The binder covers a mostly helical patch of the HTH cro/C1-type domain-containing protein from Ligilactobacillus agilis, where tyrosines and other hydrophobic side chains lie among charged ones. No binder described here has been made or tested; all structures and binding effects are computed.

Target sequence: MFDSKNRVRELRLNYKMTQDDLANILNVKRNQVSRIETGQRALTLENMWVLADYFHVSIDYLVGRDDYI

Starting binder, a nanobody (VHH): QVQLVETGGGLVQAGGSLRLSCATSGFISDSKVMGWYRQAPGKERELVASIIRGRYLNYADSVKGRFTISRDNAKNTISLEMNSLKPDDTAVYYCNIHDPFDPDDDNWGQGTQVTVSS

In silico complex, binder last:
């Protein structure tokens, strides 16, 4: 079963970052970060690669397939 | 449990420079997020600059190109070099170090006042 939930908002807040900070990292506008965080926009593979490296978590953790970082 | 002490604040003319320093009580792992935050009267505390995983630098848009965050592991210090200061940069500046995966590991300094006169 596909679950579109991801941990982007949780990780951003744990790192004490704003949506604008993430937008700069992903080179997108802030509203695209908001859409990713609410599940209205899927993470691309590039997004997953960049954010998993940046937050030092597995991609499985990032996209909510695993509770293990 | 890590103690943080900020120094280097003061009064400066617009266009001037200051260097803030944050002394830490010991070595800080690269797993932590280290940063500078500021709070002006009547406003919420905001990020100025951070170092993530000892490597990635993040800056608020309002300070990009003017401020530089750096770390000196040998001296256990985190610095903020502030150039081209503006009156809008007036705030209390705080050092923070936290573990993004442990909410009990969130450490703040006492703050240092920066005042930029026009």
């Amino acid at each position: 079963m596909f679950d579109s939930k991801n941990r982007v908002r949780e990780l951003r807040l744990n790192y004490k970052m704003t949506q604008d900070d993430l937008a700069n990292i992903l080179n997108v506008k802030r509203n695209q970060v908001s859409r990713i965080e609410t599940g209205q926009r899927a993470l691309t593979l590039e997004n997953m690669w960049v954010l998993a490296d940046y937050f030092h978590v597995s991609i499985d953790y990032l996209v909510g397939r695993d509770d293990y970082i | 449990q890590v103690q943080l002490v900020e120094t280097g604040g003061g009064l400066v003319q617009a266009g001037g420079s200051l260097r803030l320093s944050c002394a830490t009580s010991g070595f800080i792992s690269d797993s932590k997020v280290m940063g500078w935050y500021r709070q002006a009267p009547g406003k919420e505390r905001e990020l100025v600059a951070s170092i993530i995983r000892g490597r990635y630098l993040n800056y608020a848009d309002s300070v990009k190109g003017r401020f530089t965050i750096s770390r000196d592991n040998a001296k256990n210090t985190i610095s903020l070099e502030m150039n081209s200061l503006k009156p809008d940069d007036t705030a209390v500046y705080y050092c923070n170090i936290h573990d993004p995966f442990d909410p009990d590991d969130d450490n703040w300094g006492q703050g240092t006042q920066v005042t930029v006169s026009s």

Numbering is sequential along each chain rather than by an antibody scheme, and residues not marked as the target's belong to the binder. Initially, CDR2 lies against target D53, Y54 and H56, CDR3 covers target N14 and K16, and all three CDRs touch target Y15. Each round modifies the working design, the best so far, and is compared with it.

Round 1 makes R53N+N58K+H98F. In CDR2, R53 forms a salt bridge with target D53 and hydrogen bonds to that residue's backbone and target H56, while N58 touches target D21. In CDR3, H98 hydrogen-bonds to the backbone of target N14 and rests against target Y15 and K16. Through these replacements predicted affinity rises, and all three are carried forward. N53 hydrogen-bonds to target Y15 and the backbone of target Y54, K58 pairs with target D21, and F98 keeps the packing without the hydrogen bond. Framework contacts from Y37, D61 and N96 disappear. The new polar pairings may outweigh the losses, but no single replacement can be credited.

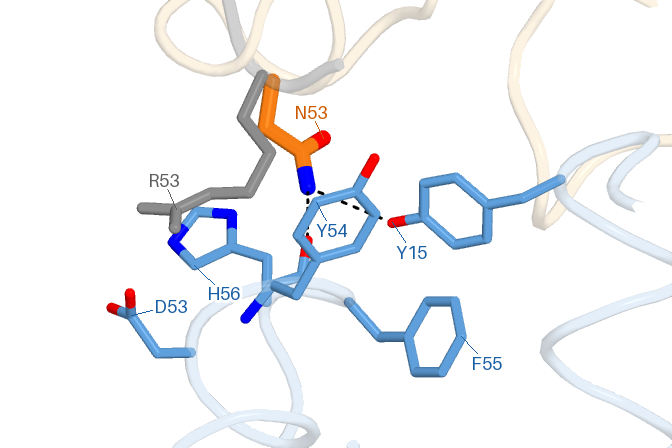
R53N near target Y15, D53, Y54 and H56, with the old side chain gray, the new one orange and target residues blue. Each close-up shows one of several predicted models, with close polar atoms joined by dashes; some don't hold up in repeat predictions, and the text doesn't count them.

Round 2 makes Y56M+K58Y in CDR2, where Y56 hydrogen-bonds to target D53 and leans on target Y54, and K58 pairs with target D21. Compared with the working design, the variant is predicted to bind far more loosely and is dropped. It has no reliable modelled position. Removing both the hydroxyl and the positive charge that engage the target's aspartates is a plausible cause.

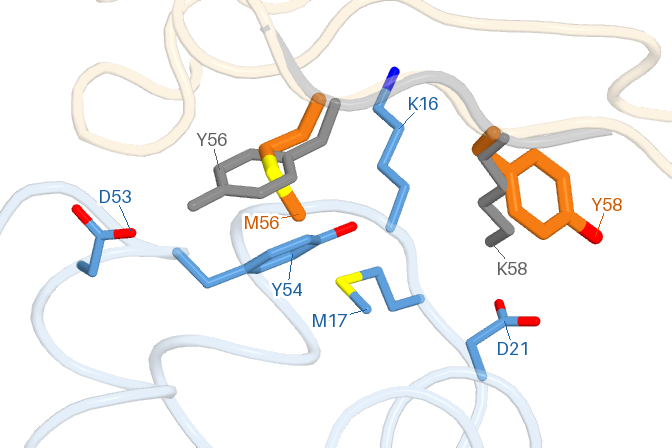
Y56M+K58Y near target D21, D53 and Y54.

Round 3 makes F98H+F101Y in CDR3. F98 rests against target Y15 and K16, and F101 sits among target L11, Y15, V57 and I69. The computed effect on binding is a probable large impairment, so both phenylalanines stay. The new contacts are uncertain. A hydroxyl may be costly in the hydrophobic surroundings of position 101, although the return to histidine could also contribute.

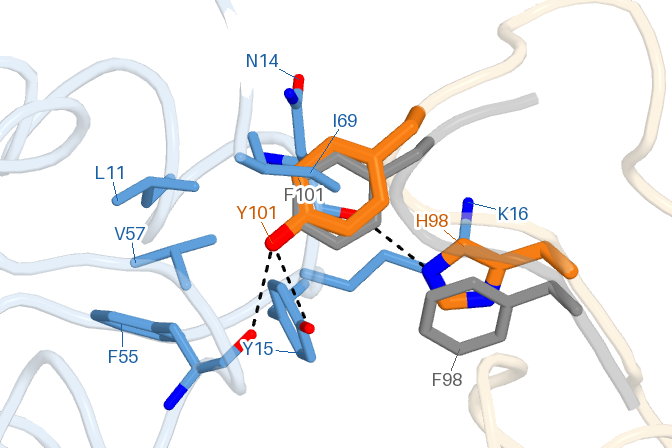
F98H+F101Y near target L11, Y15, K16, V57 and I69.

Round 4 makes R55K at a CDR2 position that forms a salt bridge with target D53. With it applied, binding is expected to be roughly maintained, and the working design keeps R55. Lysine forms the same bridge, suggesting that either positive side chain serves.

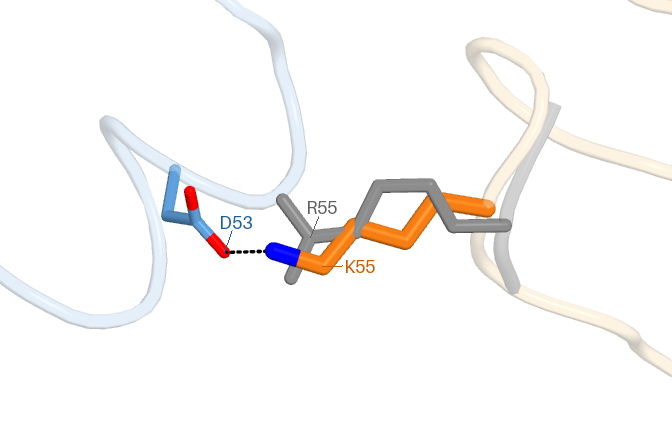
R55K beside target D53.

Round 5 makes R55H+P100W. R55 pairs with target D53, while P100 in CDR3 touches target N14 and Y15 and hydrogen-bonds to the former through its backbone. Bearing these replacements, the binder is predicted to bind far less strongly, and neither is kept. No dependable arrangement of the complex emerges. Histidine, being mostly neutral, may give up the salt bridge, and tryptophan may be too bulky for the proline's place.

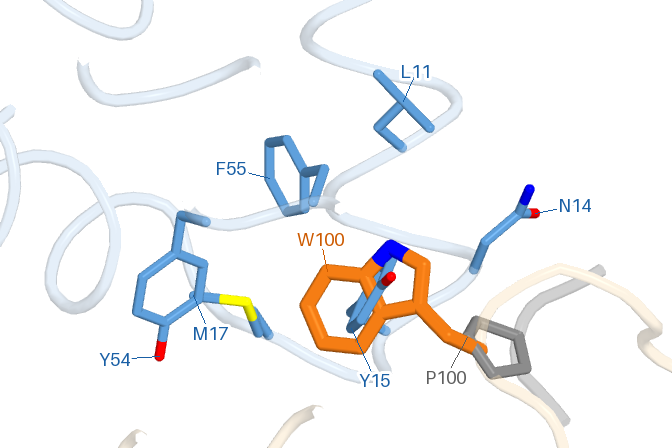
P100W, laid onto the earlier design's pose, near target L11, N14 and Y15.

Round 6 makes N53S+R55K+F98P. N53 hydrogen-bonds to target Y15 and Y54, R55 pairs with target D53, and F98 covers target Y15 and K16. With the binder so modified, computed affinity falls steeply and the variant is discarded. Its placement is unresolved. Since R55K alone changes little, the likelier causes are serine's shorter reach, the exchange of an aromatic ring for a backbone-constraining proline, or both.

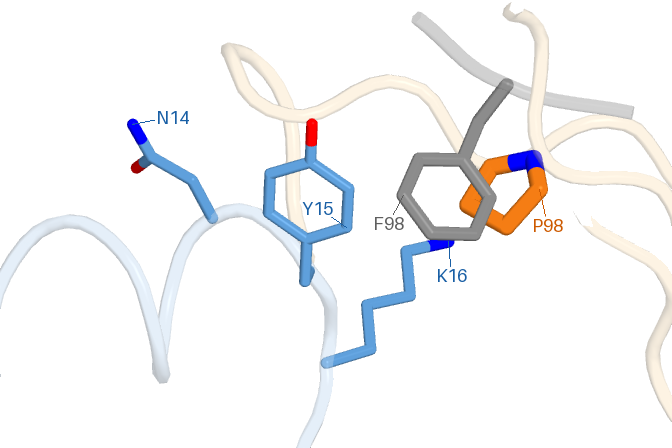
F98P, laid onto the earlier design's pose, near target N14, Y15 and K16.

Round 7 makes S31P in CDR1, where the serine has no persistent contact with the target. Relative to the working design, this produces tighter predicted binding and is adopted. The proline makes no persistent contact either, so contacts do not explain the gain. It may stiffen the loop in a useful shape.

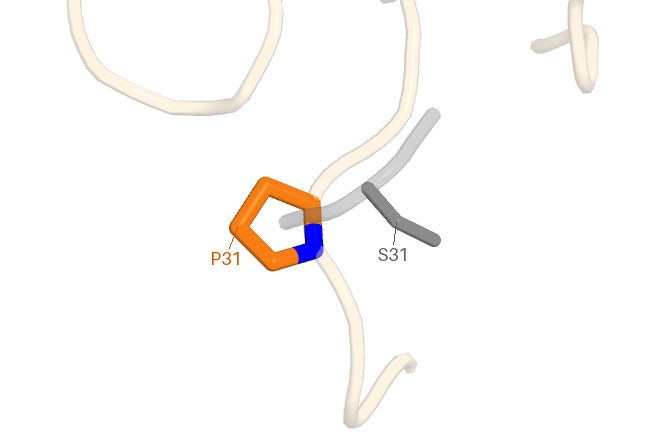
S31P, with no target residue close enough to be drawn.

Round 8 makes N53I. The asparagine touches target H56 and hydrogen-bonds to target Y15 and the backbone of target Y54. A large impairment of binding is predicted, and N53 stays. Isoleucine only grazes target H56, and Y56 loses its hydrogen bond to target D53, although D30 and P31 now reach target H56. The site appears to need hydrogen bonds that a hydrocarbon side chain cannot supply.

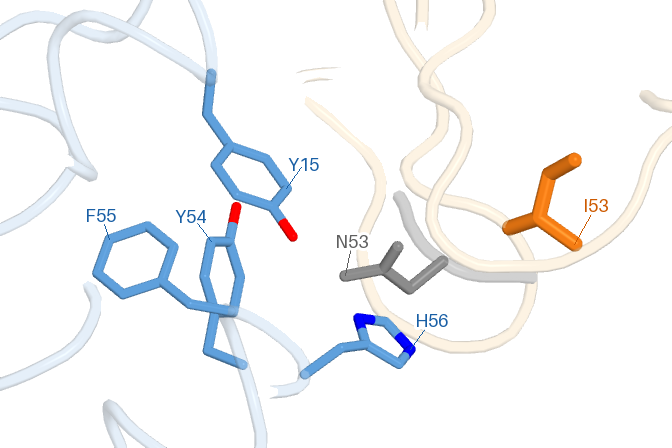
N53I near target Y15, Y54, F55 and H56.

Round 9 makes P100I, changing the residue that lies against target N14 and Y15 and bonds to the former through its backbone. With this applied, modelled binding is greatly reduced, and proline is retained. The variant cannot be placed with confidence. Isoleucine is also hydrophobic, so proline's compact ring or its restraint on the backbone is probably what matters.

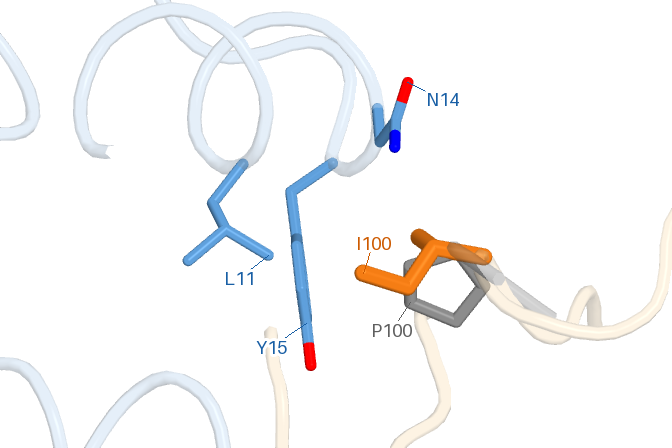
P100I near target L11, N14 and Y15.

Round 10 makes K58R+P100Y+F101V. K58 pairs with target D21, P100 meets target N14 and Y15, and F101 contacts target L11, Y15, V57 and I69. Carrying all three, the binder is expected to bind much less strongly and is set aside. No trustworthy contacts can be assigned. Arginine preserves the charge, so the lost proline and the smaller side chain at 101 are the more natural suspects, though the effects are not separated.

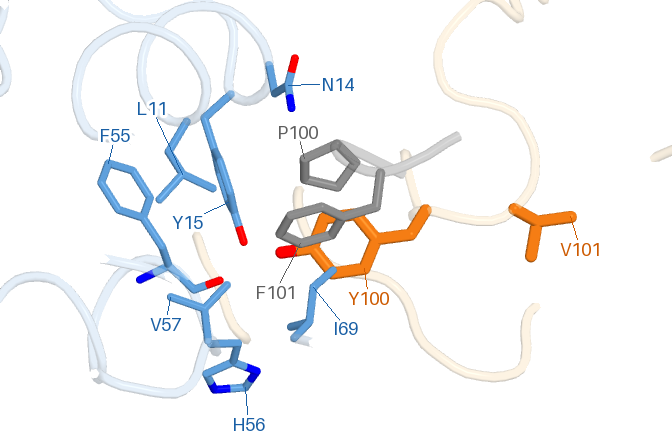
P100Y+F101V, laid onto the earlier design's pose, near target L11, N14, Y15, V57 and I69.

Round 11 makes D30Y+R55K. D30 in CDR1 has no lasting target contact, and R55 pairs with target D53. Through this pair of replacements predicted affinity rises, and both enter the working design. Y30 rests against target H56, while K55 keeps the salt bridge. Because R55K alone is about neutral in round 4, the gain probably comes from the tyrosine, whose ring extends the interface.

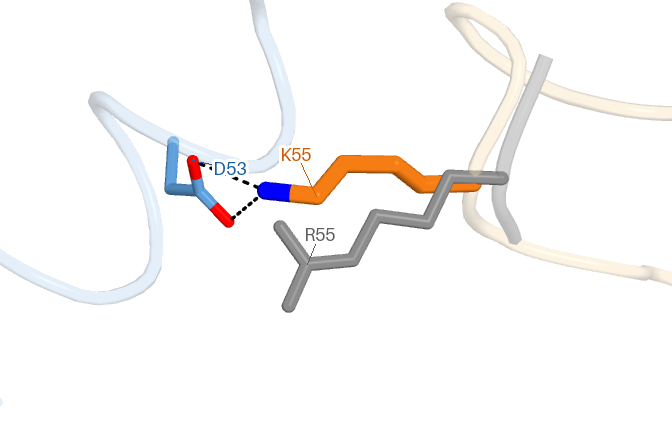
R55K beside target D53.

Round 12 makes F98I, at the ring that covers target Y15 and K16. Against the working design, it produces far looser computed binding and is rejected. Isoleucine holds no steady contact, and both the P100 backbone bond to target N14 and the D106 salt bridge to target K16 disappear. The ring seems to position the surrounding CDR3 loop as well as touching the target itself.

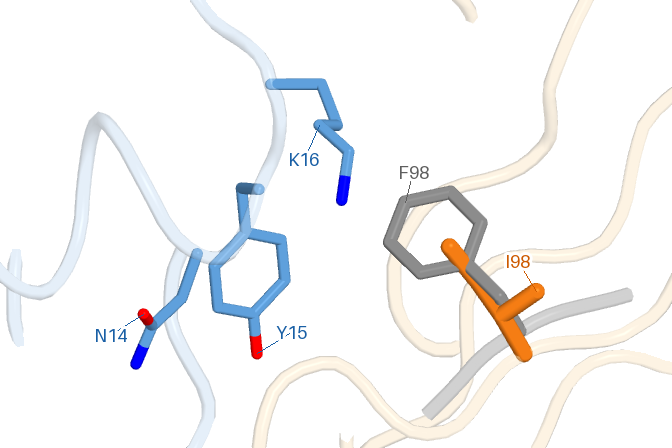
F98I near target N14, Y15 and K16.

Round 13 makes P31N, at a proline that by now touches target H56. The prediction is a probable impairment of binding, so P31 remains. Asparagine forms a hydrogen bond to target H56, which apparently does not make up for losing proline. As in round 7, this is consistent with a benefit from a stiffer CDR1.

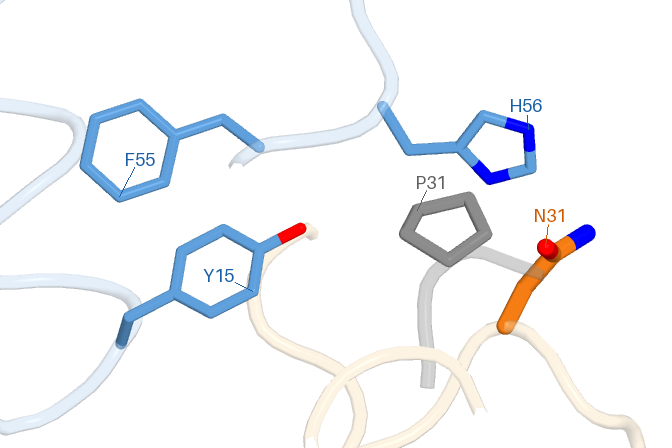
P31N near target Y15, F55 and H56.

Round 14 makes I52V+N53Y+F101L. I52 in CDR2 lies against target Y15 and Y54, N53 hydrogen-bonds to both, and F101 occupies the hydrophobic patch around target L11 and V57. With these applied, binding is predicted to be sharply reduced, and none is kept. The bound geometry is uncertain. Two smaller side chains may leave gaps, and tyrosine may crowd the asparagine's site, but their shares are unknown.

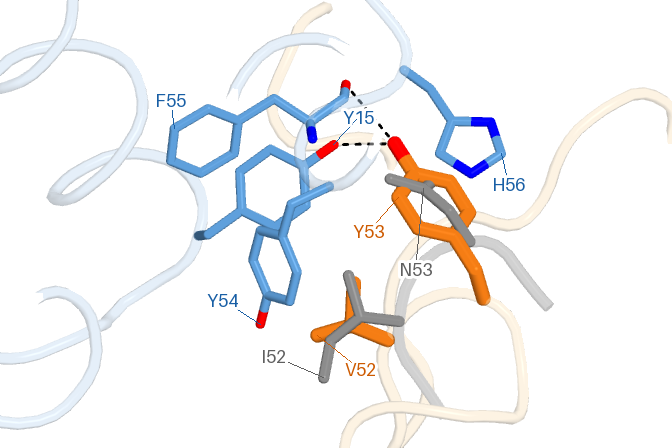
I52V+N53Y near target Y15, Y54, F55 and H56.

Round 15 makes K55R+Y56R. K55 pairs with target D53, while Y56 hydrogen-bonds to it and lies against both it and target Y54. Bearing two arginines here, the modelled binder binds far less strongly, and the working design stands. Both form salt bridges with target D53, and R56 still touches target Y54, so the contacts do not readily explain the loss. Since position 55 accepts either basic residue, Y56R is the likely cause, perhaps because a flexible chain fits less well than a flat ring.

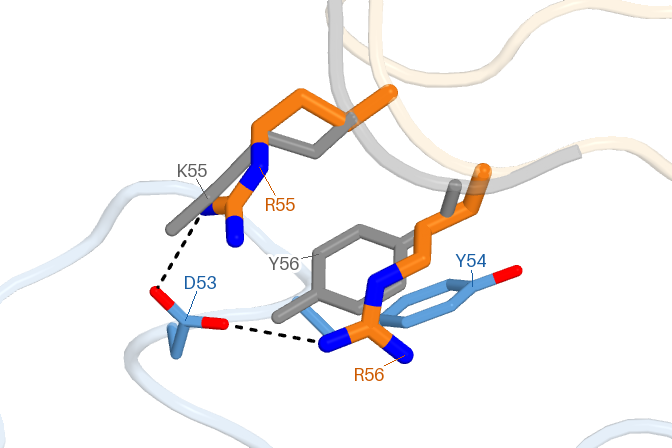
K55R+Y56R near target D53 and Y54.

Round 16 makes Y56I+F98W. Y56 engages target D53 and Y54, and F98 covers target Y15 and K16. Under this modification predicted affinity falls a long way, and the variant is dropped. It settles into no reliable orientation. Isoleucine lacks tyrosine's ring and hydroxyl, and tryptophan may be too large at 98; either could be responsible.

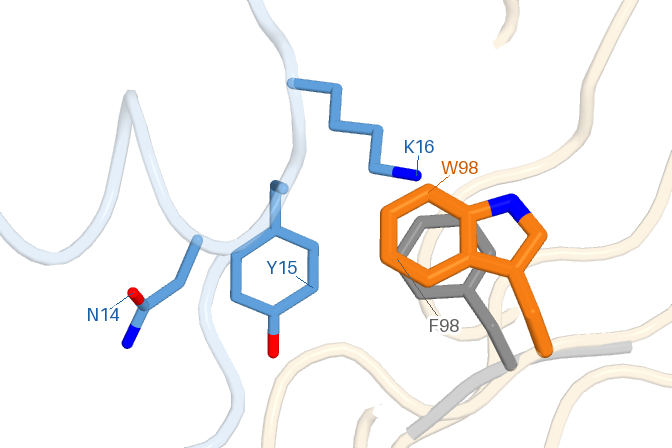
F98W near target N14, Y15 and K16.

Round 17 makes Y30Q+N53L. Both original residues touch target H56, and N53 also hydrogen-bonds to target Y15 and Y54. Compared with the working design, the pair produces much looser predicted binding and is not adopted. Q30 has no stable contact, and L53 touches target H56 without the hydrogen bonds. This echoes round 8, although losing the ring at 30 may add to the cost.

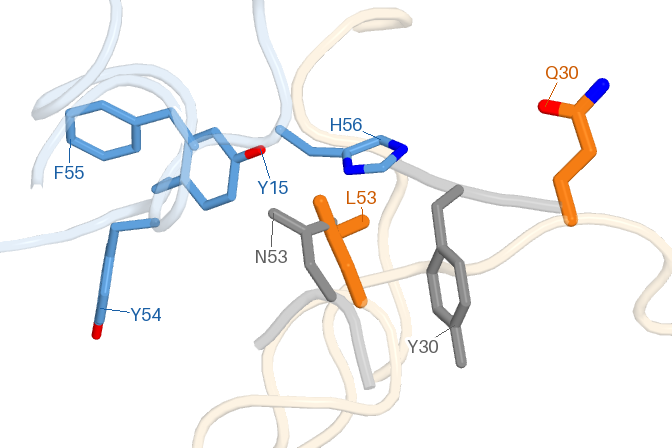
Y30Q+N53L near target Y15, Y54, F55 and H56.

The best design overall is that of round 11, which carries D30Y+S31P+R53N+R55K+N58K+H98F. It is predicted to bind far better than the starting nanobody, and its interface is modelled with confidence.

Final sequence: QVQLVETGGGLVQAGGSLRLSCATSGFISYPKVMGWYRQAPGKERELVASIINGKYLKYADSVKGRFTISRDNAKNTISLEMNSLKPDDTAVYYCNIFDPFDPDDDNWGQGTQVTVSS

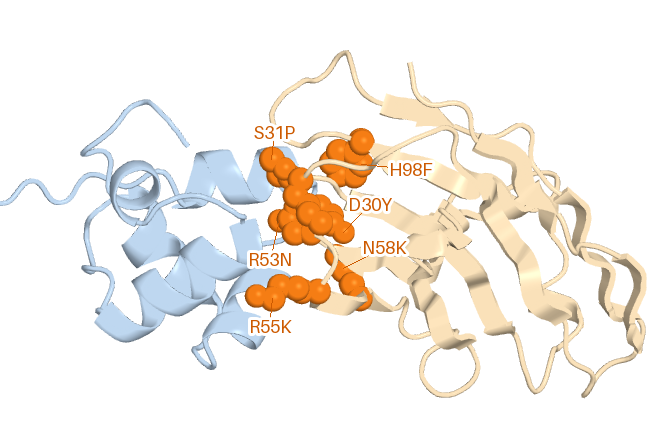
The final complex, with the target pale blue, the binder pale orange and side chains that differ from the start as orange spheres.

The predictions favor a binder that surrounds target Y15 with nonpolar side chains, here V33, I52, F98, P100 and F101, and meets it with a hydrogen bond from N53. Single replacements most clearly support asparagine at 53, phenylalanine at 98 and proline at 100. Phenylalanine at 101 also appears to suit target L11, V57 and I69, though it is only ever changed alongside other residues. Around this core, the favored design matches charges: lysine or arginine at 55 for target D53, K58 for target D21, and D106 for target K16. Tyrosine is preferred at 56, against target D53 and Y54, as are tyrosine at 30 and proline at 31 beside target H56.

The predictions argue against aliphatic side chains at 53, losing the ring at 56 or 98, bulkier residues at 100, and giving up the proline at 31. A new hydrogen bond or salt bridge is no assurance of better predicted binding when it displaces a side chain whose shape already suits the site.